User: A tryptophan on a target loop stands out at this site. The target is a cysteine-rich CPCC domain-containing protein from Campylobacterales, possibly just one domain of it: MSLALCFNCGNVKFGALCECDKCGIASTGDMDLDILFSDWHFSEDVLSKFGNVIVQIQQNTNDKNLAFWTFLKFISNEYPKILSIDVDERLVNEVEQILAELQIERFEIA

The starting design is a 79-residue minibinder: SREVRKAELELVTIVRDIKRAKSSEYRDLLSQLKSLRREVTSLLKRAEKRGDKDDIREAKAYLKIIRKQIAEVENKINQ

Here is the predicted structure of the unmutated complex.
């Protein structure tokens, strides 16, 4: 089974490099991220929980780029061994504001 | 399928190598892309014969990416 996170809509899609069957978007532009958030590394249940985080963020903003970076910052904060990133200083205040407002709960992965 | 997962890993590896490459390495990477194109084309033909819709979908996605990467690398070689 080939499953991956859609960073555009939070769906658990078929195929990390395929177009999302829900929204049609195929890639973040970063193939390493596309593969990282796939069934190469995570169960379907974990991917679904990541998708729920994306959906929660998108309820706070219509800016897809901001939502994407907010998701990555959440992962970097709560699971630094999965991903460690610095957000562009132009976005960091908005990203941190969204995370502070939502207070998204960390969940178990391993 | 196992063939599809293997092709995915090969594609990801080559794309990573292209990002890190010096200009002297582009011709070898182009050769690797063309070899993978042949492999994935064969995979697609076999998947079509089996009627394996999932493998067909993935193989087509890989070929789209490979063709784009070939064009980009060829452009860099010719500059």
């Amino acid at each position: 089974m080939s499953l991956a996170l859609c960073f555009n809509c939070g769906n658990v899609k078929f195929g990390a490099l395929c177009e999302c069957d829900k929204c049609g978007i195929a890639s973040t532009g970063d193939m390493d991220l596309d593969i990282l958030f796939s069934d190469w590394h995570f169960s379907e249940d974990v991917l679904s929980k990541f998708g729920n985080v994306i959906v929660q963020i998108q309820q706070n903003t219509n800016d897809k780029n901001l939502a994407f970076w907010t998701f990555l910052k959440f992962i970097s904060n709560e699971y630094p061994k999965i991903l460690s990133i610095d957000v562009d200083e132009r976005l960091v205040n908005e990203v941190e504001q969204i995370l502070a407002e939502l207070q998204i709960e960390r969940f178990e992965i391993a | 399928s196992r063939e599809v997962r293997k092709a995915e890993l090969e594609l990801v590896t080559i794309v990573r190598d292209i990002k890190r490459a010096k200009s002297s390495e582009y011709r070898d990477l182009l050769s690797q892309l063309k070899s993978l194109r042949r492999e994935v084309t064969s995979l697609l033909k076999r998947a079509e014969k089996r009627g394996d819709k999932d493998d067909i979908r993935e193989a087509k996605a890989y070929l789209k990416i490979i063709r784009k990467q070939i064009a980009e690398v060829e452009n860099k070689i010719n500059q």

What meets that tryptophan?

Advisor: The binder's helix 1 lies against it, the target's W40, and against the target's helical M31, D32 and I35. Binder helix 3 covers the target's S2, F14, L17 and C18. Every structure and outcome here is computed, with the interface judged from predictions rather than measurements.

User: Is the binder edit D17->N better, worse or a tie?

Advisor: Better, as predicted, so it becomes the incumbent. The edit removes a negative charge from helix 1, but neither side chain steadily touches the target, so the contacts don't explain the gain.

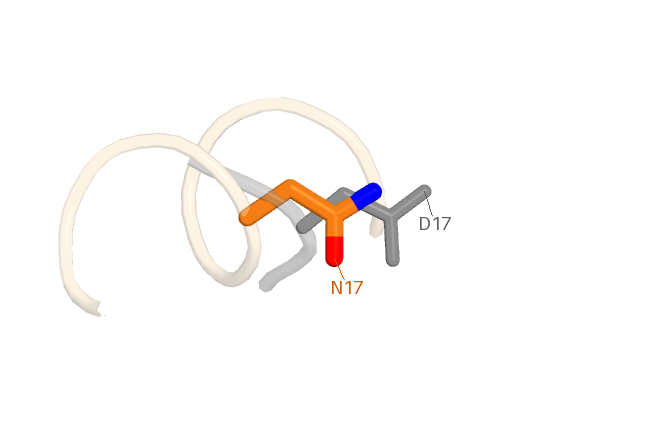
D17->N, with no target residue near enough to draw; close-ups show the old side chain in gray, the new in orange and target residues in blue. Here and below, any dashes link polar atoms that lie close in one sampled model; the description keeps to bonds found in a majority of the models.

User: Does E58->R raise, lower or preserve binding?

Advisor: It lowers predicted binding sharply. On binder helix 3, E58 hydrogen-bonds to the target's S2 and rests against F14. Arginine touches S2 and C18 but loses both original interactions, probably because it cannot replace glutamate as a hydrogen-bond acceptor.

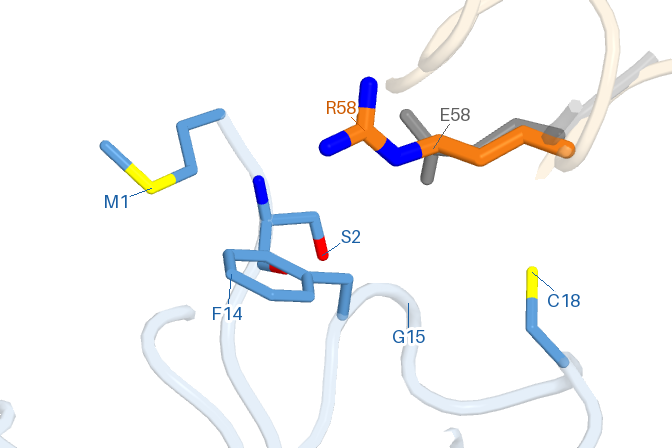
E58->R with the target's S2, F14 and C18.

User: Does R57->Y strengthen or weaken the complex?

Advisor: Neither, in the prediction, so the incumbent stays. R57, on helix 3, lies against the target's F14 and hydrogen-bonds to the backbone of its E19. Tyrosine keeps F14 and trades the bond for contact with C18, apparently an even exchange.

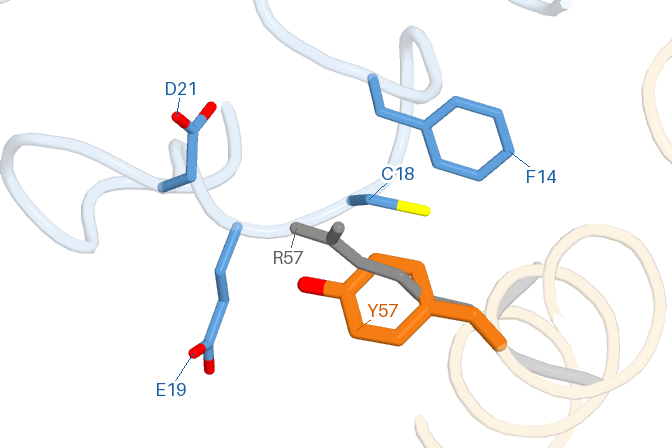
R57->Y with the target's F14, C18 and E19.

User: Is R5->I/V12->A tighter or looser than the incumbent?

Advisor: Much looser, by prediction. On helix 1, isoleucine keeps R5's contact with the target's W40 but loses its salt bridge to D39. Alanine still touches the target's M31 but no longer reaches I35. The binder's L9 also leaves W40, while its K19 gains a hydrogen bond to the target's G29 backbone. This design alone cannot divide the blame.

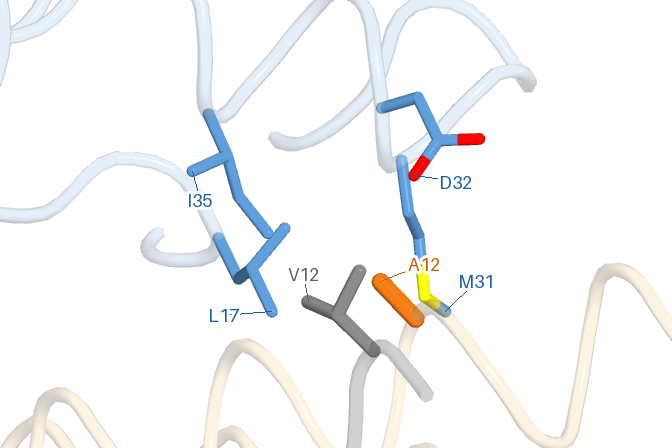
V12->A with the target's L17, M31, D32 and I35.

User: How does E58->H rate?

Advisor: Worse, computationally. Histidine sits against the target's F14, G15 and C18 without bonding to S2. The added packing seems not to repay that loss.

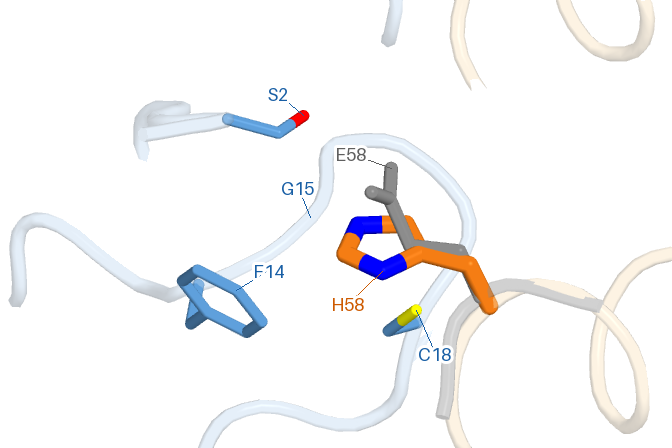
E58->H with the target's S2, F14, G15 and C18.

User: What does E58->D do to binding?

Advisor: It lowers expected binding greatly. No reliable bound arrangement emerges, so the new contacts are unknown. Aspartate keeps the charge but is one carbon shorter, which suggests that reaching the target's S2 and F14 matters too.

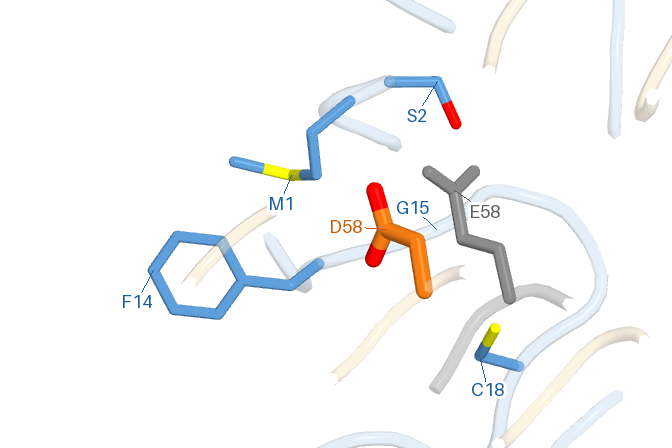
E58->D with the target's S2, F14 and C18.

User: Does E58->K make the complex stronger or weaker?

Advisor: Far weaker, as modelled. Lysine touches both of glutamate's target partners, S2 and F14, but makes no hydrogen bond. Reach without an acceptor appears insufficient.

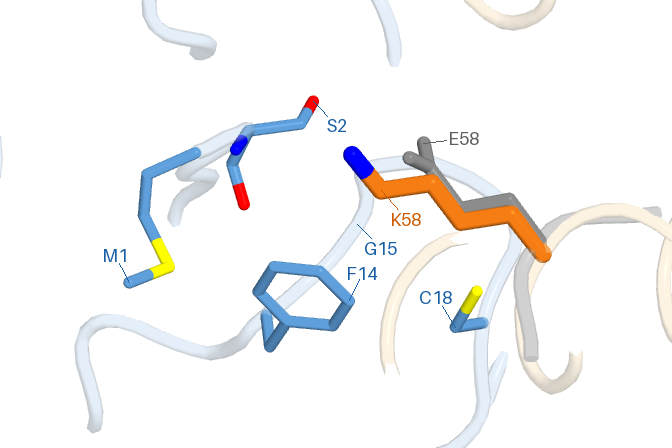
E58->K with the target's S2, F14 and C18.

User: Is E8->V a tighter or a looser binder?

Advisor: Looser, in the prediction. E8, on helix 1, lies against the target's I35 and hydrogen-bonds to W40, whose ring NH suits a carboxylate. Valine merely touches W40. The binder also loses R5's bridge to D39, V12's contact with I35 and E58's bond to S2, so E8 may help seat the whole interface.

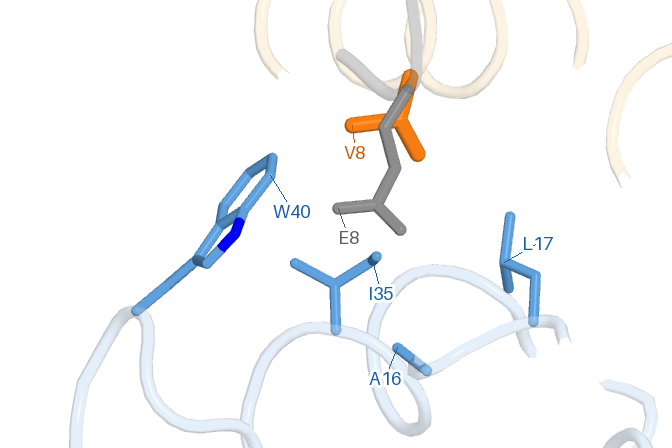
E8->V with the target's L17, I35 and W40.

User: Better, worse or a tie for D54->V/E58->D?

Advisor: Predicted to be far worse. Both original helix 3 residues touch the target's F14, and the edited binder has no dependable placement. E58->D does that by itself, so we learn little about valine at 54.

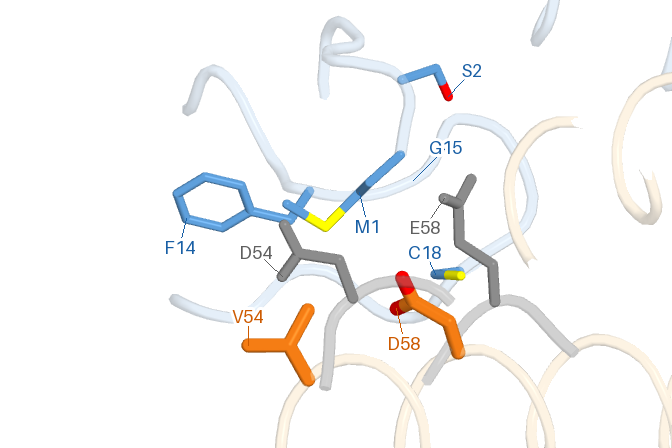
D54->V/E58->D with the target's M1, S2 and F14.

User: How does L9->W/V15->W affect binding?

Advisor: It roughly preserves computed binding, and the incumbent stays. On helix 1, position 9 loses its contact with the target's W40, while position 15 spreads from M31 alone onto D30 and D32 as well. A loss and a gain may cancel, but neither edit is isolated.

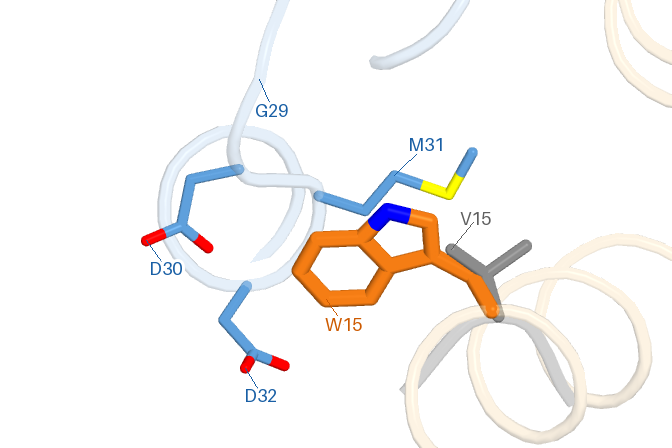
V15->W with the target's D30, M31 and D32.

User: Does L9->F strengthen the complex or weaken it?

Advisor: It weakens the modelled complex. Leucine and phenylalanine both rest against the target's W40, so the contacts leave the drop unexplained. An aromatic partner is not automatically an upgrade.

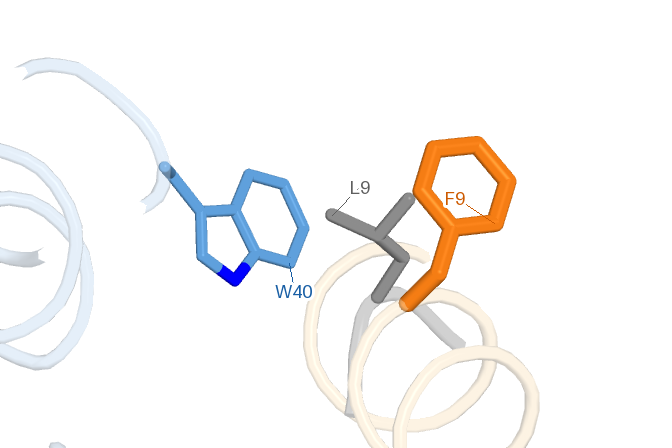
L9->F with the target's W40.

User: Tighter or looser with R5->I alone?

Advisor: Looser, by prediction. Isoleucine keeps the target's W40 but cannot pair with D39, and the binder also loses L9's contact with W40 and E58's bond to S2. The drop is smaller than with R5->I/V12->A, suggesting that shrinking V12 has its own cost there.

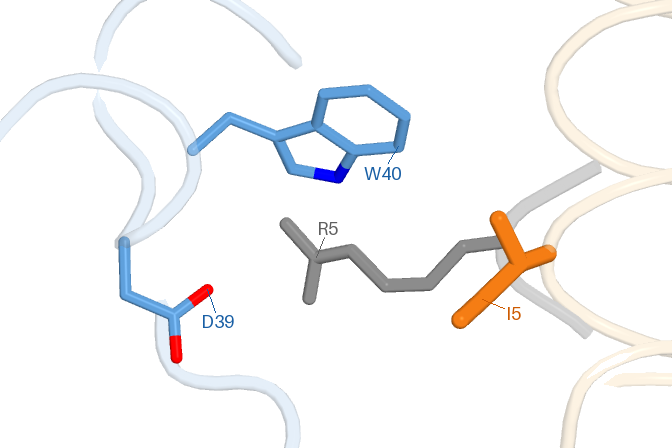
R5->I with the target's D39 and W40.

User: Where does E8->M/Y62->F land?

Advisor: Worse, as computed. Methionine touches the target's L17, I35 and W40 but gives up the hydrogen bond to W40. Position 62, on helix 3, stays against L17 without its hydroxyl, and the binder's K19 gains the G29 backbone bond. The lost W40 bond is a plausible cause, as with E8->V, though Y62->F may contribute.

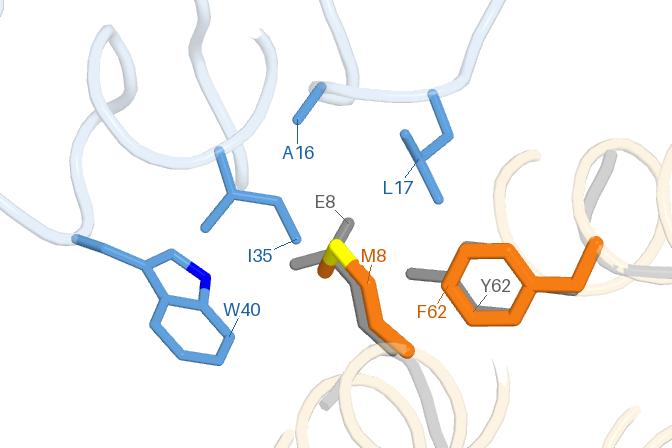
E8->M/Y62->F with the target's L17, I35 and W40.

User: Does binding rise, fall or hold with L9->E/E58->T?

Advisor: Predicted binding falls steeply. Glutamate at 9 still touches the target's W40, but the short threonine exchanges S2 and F14 for C18. The binder's E8 picks up a bond to S2, E8 and V12 gain packing against W40, and I65 leaves the target's M31. The result fits the other E58 replacements, although L9->E may share responsibility.

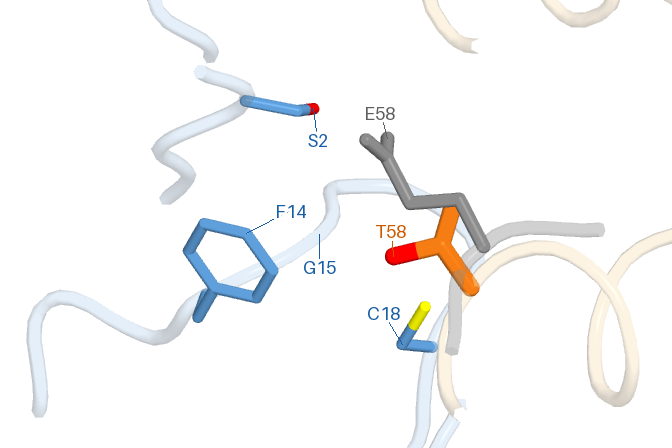
E58->T with the target's S2, F14 and C18.

User: What does R50->E do to the complex?

Advisor: It strengthens the predicted complex and joins D17->N in the incumbent. Position 50, on helix 2, has no lasting target contact before or after the charge reversal. Elsewhere, the binder's R5 gains a hydrogen bond to the target's S2, and its K19 one to the G29 backbone. The benefit is presumably indirect.

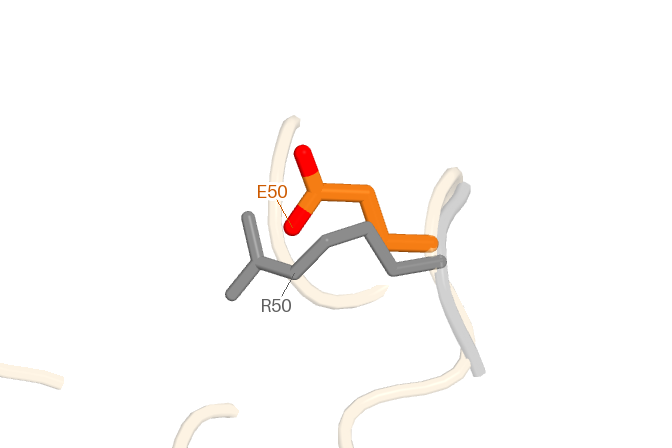
R50->E, with no target residue near enough to draw.

User: Is D54->F tighter or looser than this incumbent?

Advisor: Looser, as modelled. Phenylalanine keeps the target's F14 and adds M1, but the binder's R57 and E58 stop packing against F14. R57 shifts to C18 and a bond with the F14 backbone, and R5 loses its bond to S2. The bulky ring may displace its neighbours.

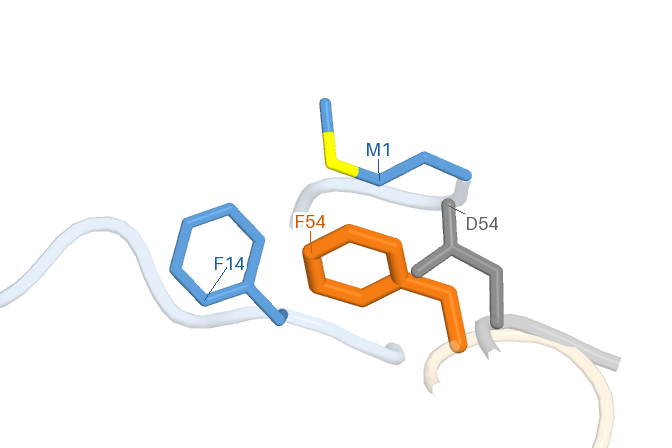
D54->F with the target's M1 and F14.

User: Better, worse or a tie for V15->G/Q79->N?

Advisor: Better, by prediction, and both edits enter the incumbent. Glycine all but gives up valine's contact with the target's M31, while the binder's L11 gains M31 and V12 gains D32. Removing the side chain may let helix 1 settle differently. Position 79, on the terminal loop, has no steady target contact either way, but neither edit can be credited alone.

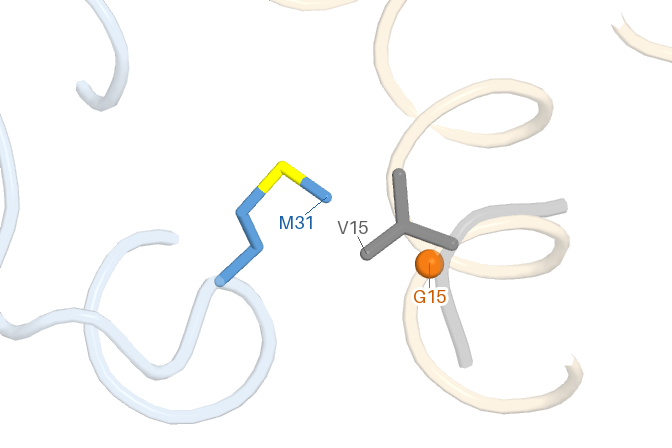
V15->G with the target's M31.

User: Which design is best overall?

Advisor: The one carrying V15->G/D17->N/R50->E/Q79->N, which is predicted to be far better than the start and has a confidently modelled interface: SREVRKAELELVTIGRNIKRAKSSEYRDLLSQLKSLRREVTSLLKRAEKEGDKDDIREAKAYLKIIRKQIAEVENKINN

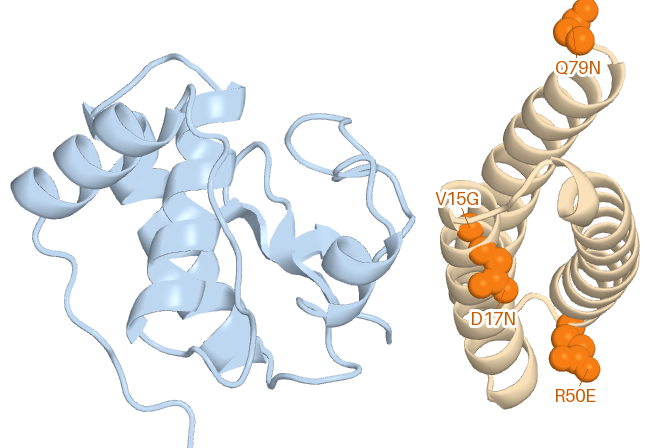
The final complex, with the target pale blue, the binder pale orange and side chains that differ from the start as orange spheres.

User: So what does this target want from a binder?

Advisor: The predictions favor hydrophobic packing bordered by well-placed polar side chains. The clearest preference is glutamate at binder position 58, long enough to lie against the target's F14 and able to hydrogen-bond with S2. They also favor glutamate at 8 for the target's W40, and arginine at 5 for D39, W40 and S2.

For packing, the best model places the binder's L9 against W40, L11 and V12 against M31, V12 against I35, A61 against C18, and Y62 and I65 against L17. Its R16, K19 and K64 form salt bridges with the target's D32, D30 and E19, respectively. Of these binder positions, only 9, 12 and 62 are probed by edits. Position 57 accepts tyrosine, and 15 accommodates glycine or tryptophan in paired edits.

The predictions argue against replacing E58, swapping R5 or E8 for hydrophobic residues, putting phenylalanine at 9 or 54, and probably shrinking V12. They also favor exploring beyond the contact surface, since asparagine at 17 and glutamate at 50 each help without steadily touching the target.